# Nanobody variants against a Bacillus tetratricopeptide repeat protein

Target, a tetratricopeptide repeat protein from Bacillus: GRPAKDRGGRKAETTAAAKWSEEGDYEKVKDALLEAGSKPDASSDTLKLLAYSEIRLGEYENAEKRFEAVVEKDPSDHTSLYYLAWLYAQKGELAKAEQSVERALAEKPDEEMYKALRDEIKKKTAR

Starting nanobody, numbered sequentially rather than by an antibody scheme: DVQLVESGGGSVQAGGSLRLSCAASGRTSSIYETAWFRQAPGKEREFVVAIDFLLGFKSYADSVKGRFTISVDNAKDTVYLQMNSLKPEDTAVYYCAARRFPGSPFRDYDYWGLGTQVTVSS

Modelled complex:
């Protein structure tokens, strides 16, 4: 079988948040990044790490806002488009969900999780 | 670091069932997806099933839909693969794999188990 085959001032806060995400302390991640992630010039890495913590904490509306900001800055960010599609589908916004997952698939056509999400959204739409 | 250990493989007659386990240890909170792959002798490794732990969302290969079910016991950091209605074509070494979110490429799994043999006789 295949065997088979992972630091500074503002950078220290982001590095600490990444470490807390690896440790599963999502409240510390949110607390560390909330101020920076709320600014208009927040980086995509900051926004995504904040959004992942918000999903883990059940704060789906906040996570959606973060991913939308990522996609506004980088419309090809397929990971954010995949999570947005799921979040839109949970709210019943199936047309937006379909558009988002199709954009994710345009970037990564063979990604099994994206294909499965598209199929689930289409099944809900056909009902 | 994360270590994955598969168990539950064995030999069974066609039509039978087995349940595979993938036990994770280490810093498992960083794992966002676990998948099962399989490899038969002389064939390329193929995708069987995956689960996204952030969303609870699951994807099954067409060849196993309706027969295989993935489930999770978060208290034990263990993923299960229930395999029903087994066919000789399911004979393979089954591998558990996991990947970290957010930075991992979806094609590249960061951690792999050593595999467990499943043999299905006619």
């Amino acid at each position: 079988g295949r065997p088979a085959k992972d630091r500074g001032g503002r950078k220290a806060e982001t590095t600490a948040a990444a470490k807390w995400s690896e440790e599963g302390d999502y409240e510390k991640v949110k607390d560390a990044l909330l101020e920076a992630g709320s600014k208009p010039d927040a980086s995509s890495d900051t926004l995504k790490l904040l959004a992942y913590s918000e999903i883990r904490l059940g704060e789906y509306e906040n996570a959606e806002k973060r991913f939308e900001a990522v996609v506004e800055k980088d419309p090809s960010d397929h990971t954010s488009l995949y999570y947005l599609a799921w979040l839109y589908a949970q709210k019943g916004e199936l047309a937006k969900a379909e558009q988002s997952v199709e954009r994710a698939l345009a970037e990564k056509p063979d990604e099994e999780m994206y294909k499965a999400l598209r199929d689930e959204i289409k099944k809900k739409t056909a009902r | 670091d994360v270590q994955l250990v598969e168990s539950g493989g064995g030999s069974v007659q066609a039509g039978g069932s087995l349940r595979l386990s993938c036990a994770a240890s280490g810093r498992t909170s960083s794992i966002y997806e676990t998948a099962w792959f399989r490899q038969a002798p002389g064939k390329e490794r193929e995708f069987v099933v995956a689960i996204d732990f952030l969303l609870g969302f699951k994807s099954y290969a067409d060849s196993v839909k309706g027969r295989f079910t993935i489930s999770v016991d978060n208290a034990k950091d263990t993923v299960y693969l229930q395999m029903n209605s087994l066919k000789p074509e399911d004979t393979a070494v089954y591998y558990c794999a996991a990947r970290r979110f957010p930075g991992s490429p979806f094609r590249d799994y960061d951690y792999w188990g050593l595999g467990t043999q499943v043999t299905v006789s006619s």

All structures and binding effects described here were computed rather than measured, and may be mistaken.

## CDR3 and the neighbouring loops

The R99E variant was predicted to be a much weaker binder than the starting design. In CDR3, Arg99 had formed a salt bridge with target Glu111, whereas the variant had no reliable placement. Reversing the charge probably turned attraction into repulsion.

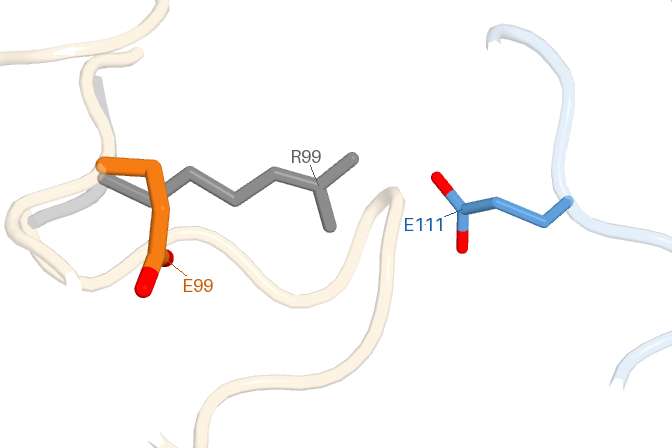
R99E beside target Glu111, overlaid on the earlier pose, with the old side chain gray, the new one orange and target residues blue. Each close-up shows one of several predicted models, with close polar atoms joined by dashes; only those that persist from model to model count as bonds in the text.

Together, R99N and F101I presumably made the binder far inferior to the starting design, still the current lead. Neutral asparagine could not keep the salt bridge, and isoleucine lacked the ring that Phe101 had laid against target Tyr52. No dependable pose emerged, and either change could have been responsible.

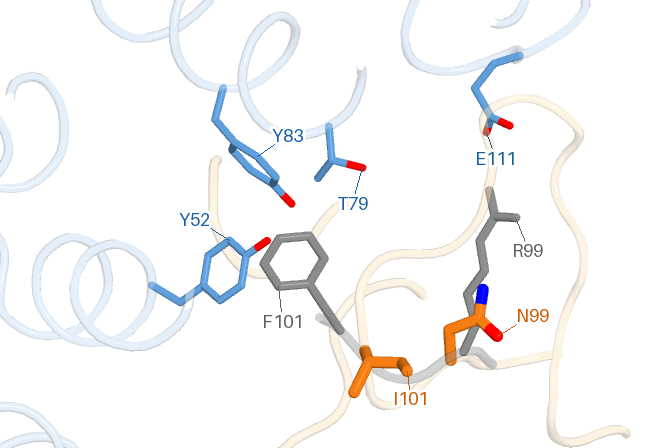
R99N and F101I overlaid on the earlier pose, with target Tyr52, Tyr83 and Glu111.

Carrying R27K and F53W, the binder was expected to bind much like the current lead. In CDR1, Arg27 had only grazed target Lys19, Glu22 and Glu23, while lysine packed against Glu22. In CDR2, a glancing contact from Phe53 to target Arg56 became a hydrogen bond from the tryptophan's backbone. The pose shifted without a net gain, and neither change was kept.

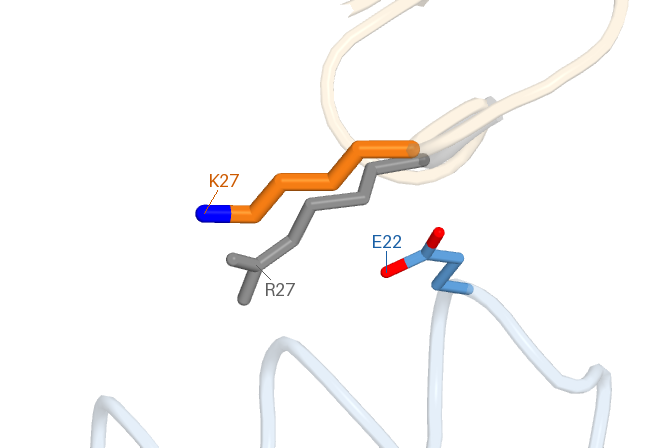
R27K near target Glu22, with the old binder overlaid on the new pose.

## The CDR2 strands facing target Glu112 to Glu120

The binder bearing S59H was predicted to hold the target far less well than the current lead. Ser59 had hydrogen-bonded to the backbone of target Glu112, and histidine left no credible pose. Its ring may have been too large for so close an approach.

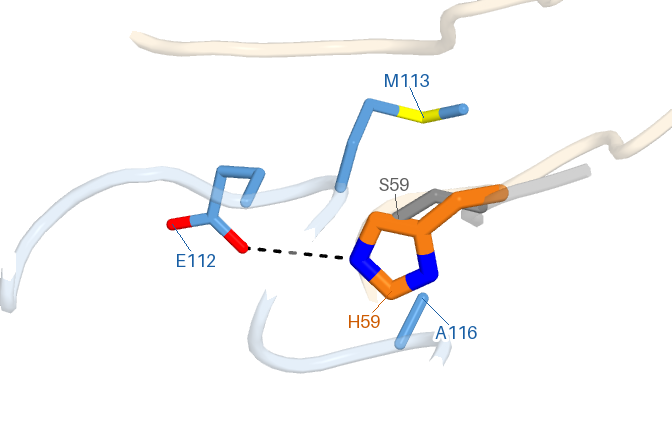
S59H with target Glu112, Met113 and Ala116.

Modelled binding with F57S and S59R worsened sharply, again without a settled pose. Phe57 had covered target Met113, Ala116, Leu117 and Glu120, a largely nonpolar helix face ill suited to serine, while arginine added bulk at binder position 59. The two effects could not be separated.

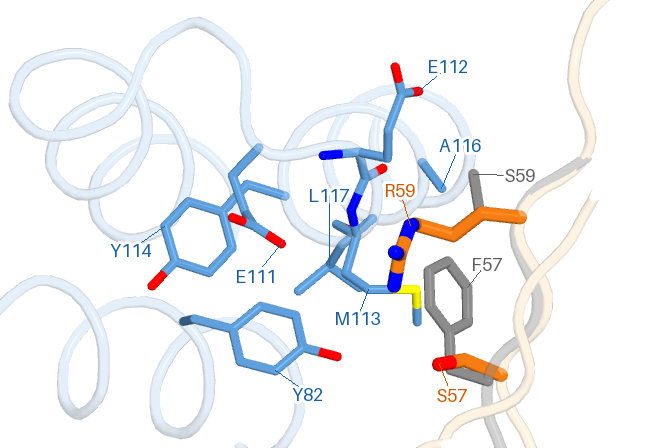
F57S and S59R overlaid on the earlier pose, with target Glu112, Met113, Ala116 and Leu117.

After S59I, the complex was expected to form far less readily, and the binder could not be reliably placed. Isoleucine offered no side-chain hydrogen bond to the backbone of target Glu112. Like histidine and arginine, it was also larger than serine, suggesting that the site needed a small polar residue.

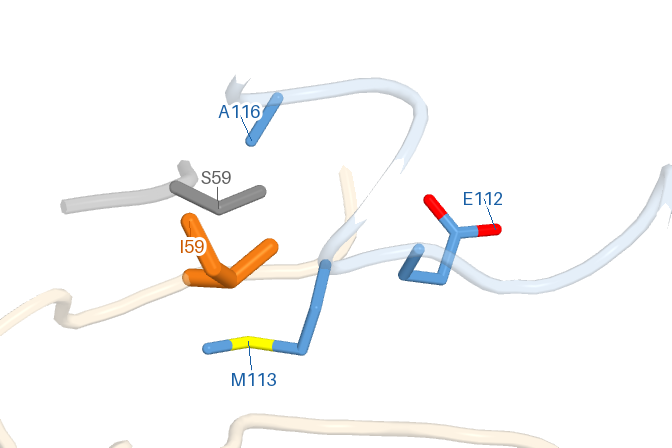
S59I with target Glu112, Met113 and Ala116.

The F57L variant was a stronger predicted binder and became the current lead. Leucine retained the packing that phenylalanine had made on target Met113, Ala116, Leu117 and Glu120. The contacts did not explain the gain, though a smaller aliphatic side chain may have fitted the helix more comfortably.

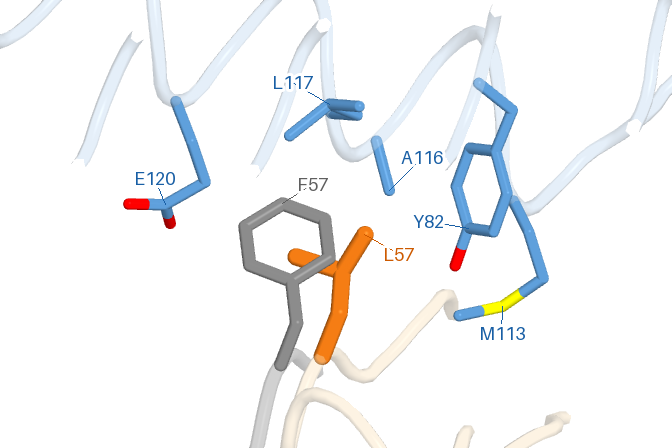
F57L against target Met113, Ala116, Leu117 and Glu120.

A50W presumably left the binder far inferior to the current lead. Ala50 had just reached target Met113, and with tryptophan no convincing pose remained. The small gap there probably could not hold an indole ring.

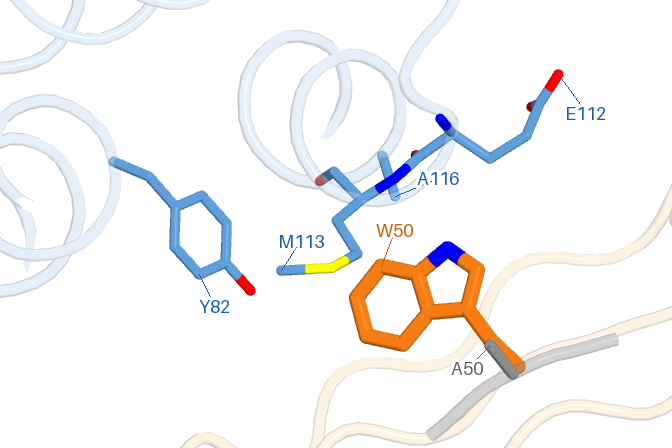
A50W with target Tyr82, Glu112 and Met113.

Carrying A50L and F106W, the binder was modelled to bind much worse. Leu50 packed on target Glu112 and Met113, and binder Asp52 also met Met113. However, binder Leu57 lost target Met113 and Ala116, and binder Ser59 lost its bond to the Glu112 backbone. Position 106 in CDR3 made no lasting target contact with either residue. Crowding at position 50 would agree with the A50W result, although the leucine was not tested alone.

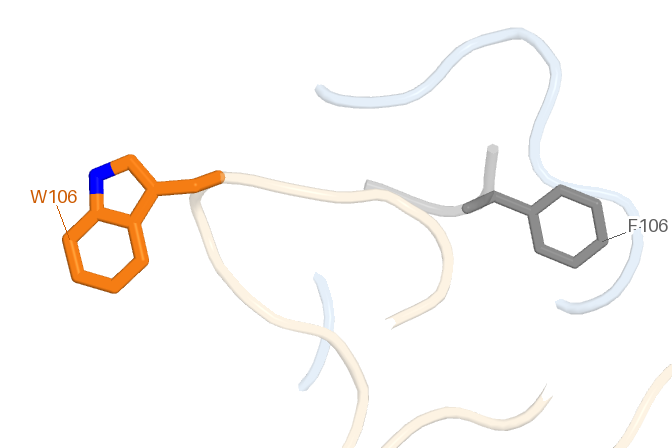
F106W, with the old binder overlaid on the new pose and no target residue near enough to draw.

## CDR1 and the adjacent CDR2 loop

The binder bearing S29T was predicted to hold the target about as well as the current lead. In that lead, Ser29 only brushed target Ser21, Glu22 and Tyr26. Threonine hydrogen-bonded to the Glu22 backbone and, through its own backbone, to Tyr26. These bonds brought no evident advantage, and serine was retained.

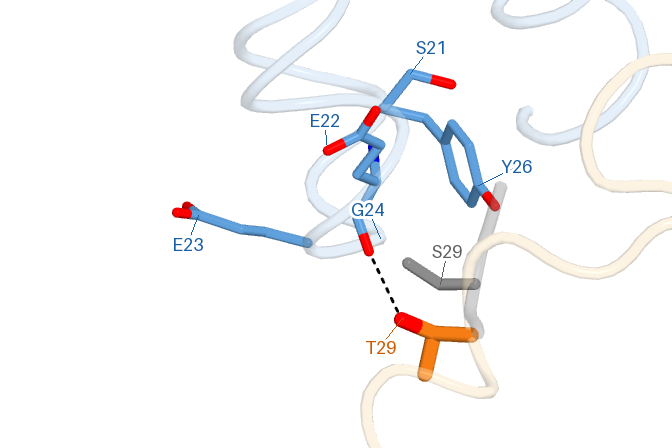
S29T with target Ser21, Glu22 and Tyr26.

Predicted binding with S30D and F53L improved greatly, and this variant became the current lead. Neither position, in CDR1 and CDR2 respectively, held a steady target contact before or after, so direct contacts did not explain the result. The pose shifted, perhaps because the loops settled differently, and neither change could be credited alone.

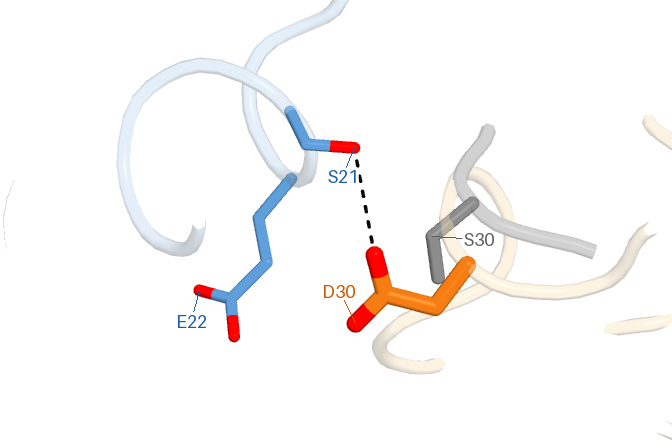
S30D near target Ser21 and Glu22.

## The CDR2 tip and the target's aromatic patch

With D52E and G103A, the complex was expected to form much less readily. Binder Asp52 had hydrogen-bonded to target Tyr82 and Tyr83 and packed on Tyr82, whereas glutamate lay against Met113 in a shifted pose. In CDR3, the backbone bond from Gly103 to target His78 gave way to a faint contact between alanine and target Asp45. Glutamate may have been too long to engage the tyrosines, but the alanine could also have contributed.

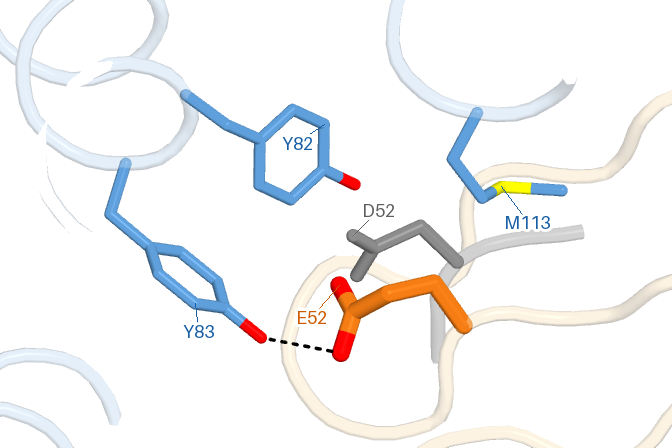
D52E with target Tyr82, Tyr83 and Met113.

The L54A variant was predicted to be a stronger binder and took over as the current lead. Leu54 had packed on target Tyr52, Ile55, Arg56 and Tyr83, of which alanine kept only Tyr52 and Arg56. The pose shifted, and binder Asp52 stopped packing on target Tyr82. In exchange, framework Ala24 packed on target Trp20, and Thr28 in CDR1 hydrogen-bonded to the backbones of target Ala18 and Trp20. Removing bulk may have let the binder settle against this target loop.

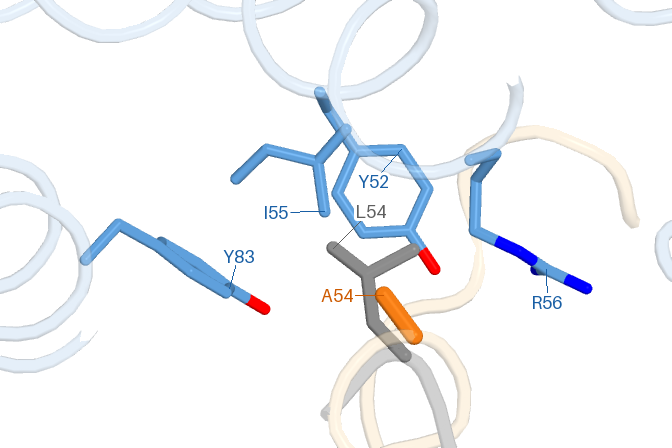
L54A with target Tyr52, Ile55, Arg56 and Tyr83.

L55W presumably made the binder inferior to the current lead. Leu55 had rested on target Tyr82, Tyr83 and Trp86, and tryptophan traded Tyr82 for Ile55. Framework Asp77 gained a hydrogen bond to the backbone of target Trp20, but binder Ser29 lost its backbone bond to target Tyr26. Binder Asp52 and Ala54 also lost their packing on target Tyr83 and Tyr52, respectively. The large ring probably displaced its neighbours.

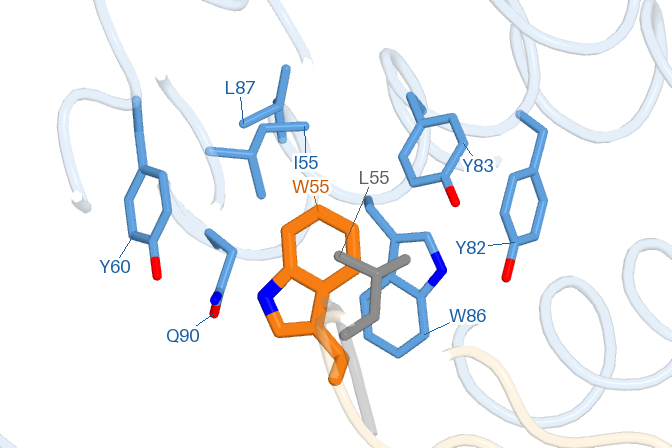
L55W with target Ile55, Tyr82, Tyr83 and Trp86.

Carrying L55M, the binder was expected to bind like the current lead. Methionine kept leucine's packing on target Tyr82, Tyr83 and Trp86, although binder Ala54 lost contact with target Arg56. A flexible hydrophobic side chain of similar size thus seemed acceptable, but leucine was retained.

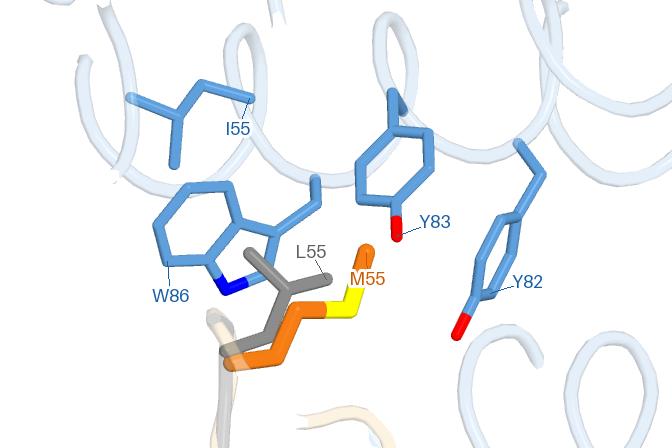
L55M against target Tyr82, Tyr83 and Trp86.

The binder bearing D52Y was predicted to grip the target far more poorly. Asp52 had hydrogen-bonded to target Tyr82 and Tyr83 while packing on Tyr83, and tyrosine yielded no trustworthy pose. Together with the glutamate variant, this suggested that the site required a short hydrogen-bond acceptor.

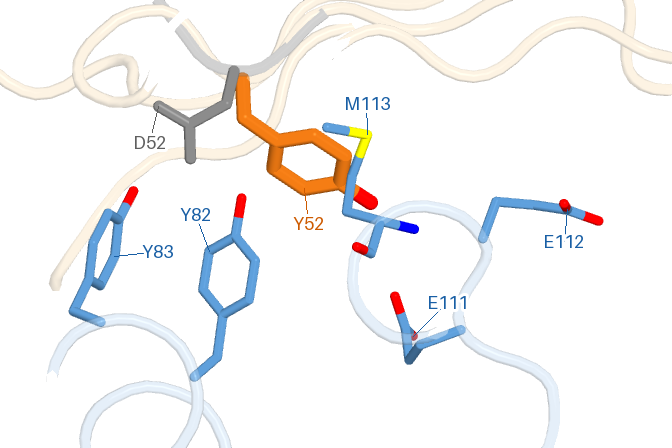
D52Y overlaid on the earlier pose, with target Tyr82, Tyr83 and Met113.

## The interface as a whole

The best design combined S30D, F53L, L54A and F57L. It was predicted to bind far better than the starting nanobody, with a confidently modelled interface.

Final sequence: DVQLVESGGGSVQAGGSLRLSCAASGRTSDIYETAWFRQAPGKEREFVVAIDLALGLKSYADSVKGRFTISVDNAKDTVYLQMNSLKPEDTAVYYCAARRFPGSPFRDYDYWGLGTQVTVSS

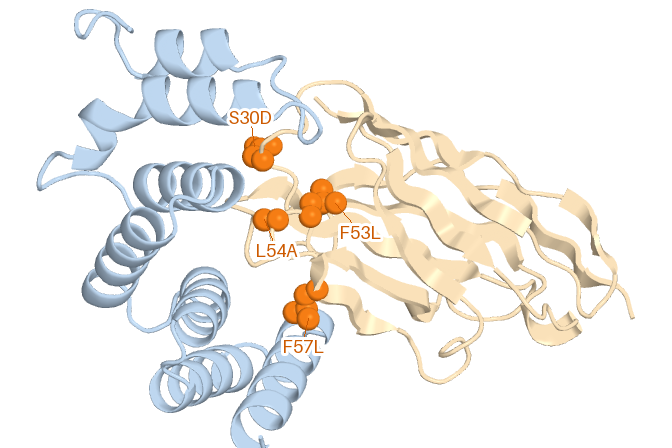
The final complex, with the target pale blue, the binder pale orange and the side chains that differ from the start as orange spheres.

The predictions favored a binder anchored by CDR2, with Asp52 bonding to target Tyr82 and Tyr83 and a medium-sized hydrophobic residue at position 55 against those rings and Trp86. Leucine at binder position 57 suited the helix face from Met113 to Glu120, and serine at 59 suited target Glu112. Small residues were preferred at binder positions 50 and 54.

In CDR3, the models favored keeping the positive charge of Arg99 opposite target Glu111. They also placed Phe101 among target Lys48, Tyr52, Phe67, Thr79 and Tyr83, although that ring was never changed alone. Target Trp20 was surrounded by binder Ala24, Thr28, Ile31, Thr34, Leu53, Asp77 and Val79, in a design that carried Asp30 and Leu53 as a pair. The predictions argued against a negative charge at binder position 99, larger side chains at 50, 52 or 59, and tryptophan at 55.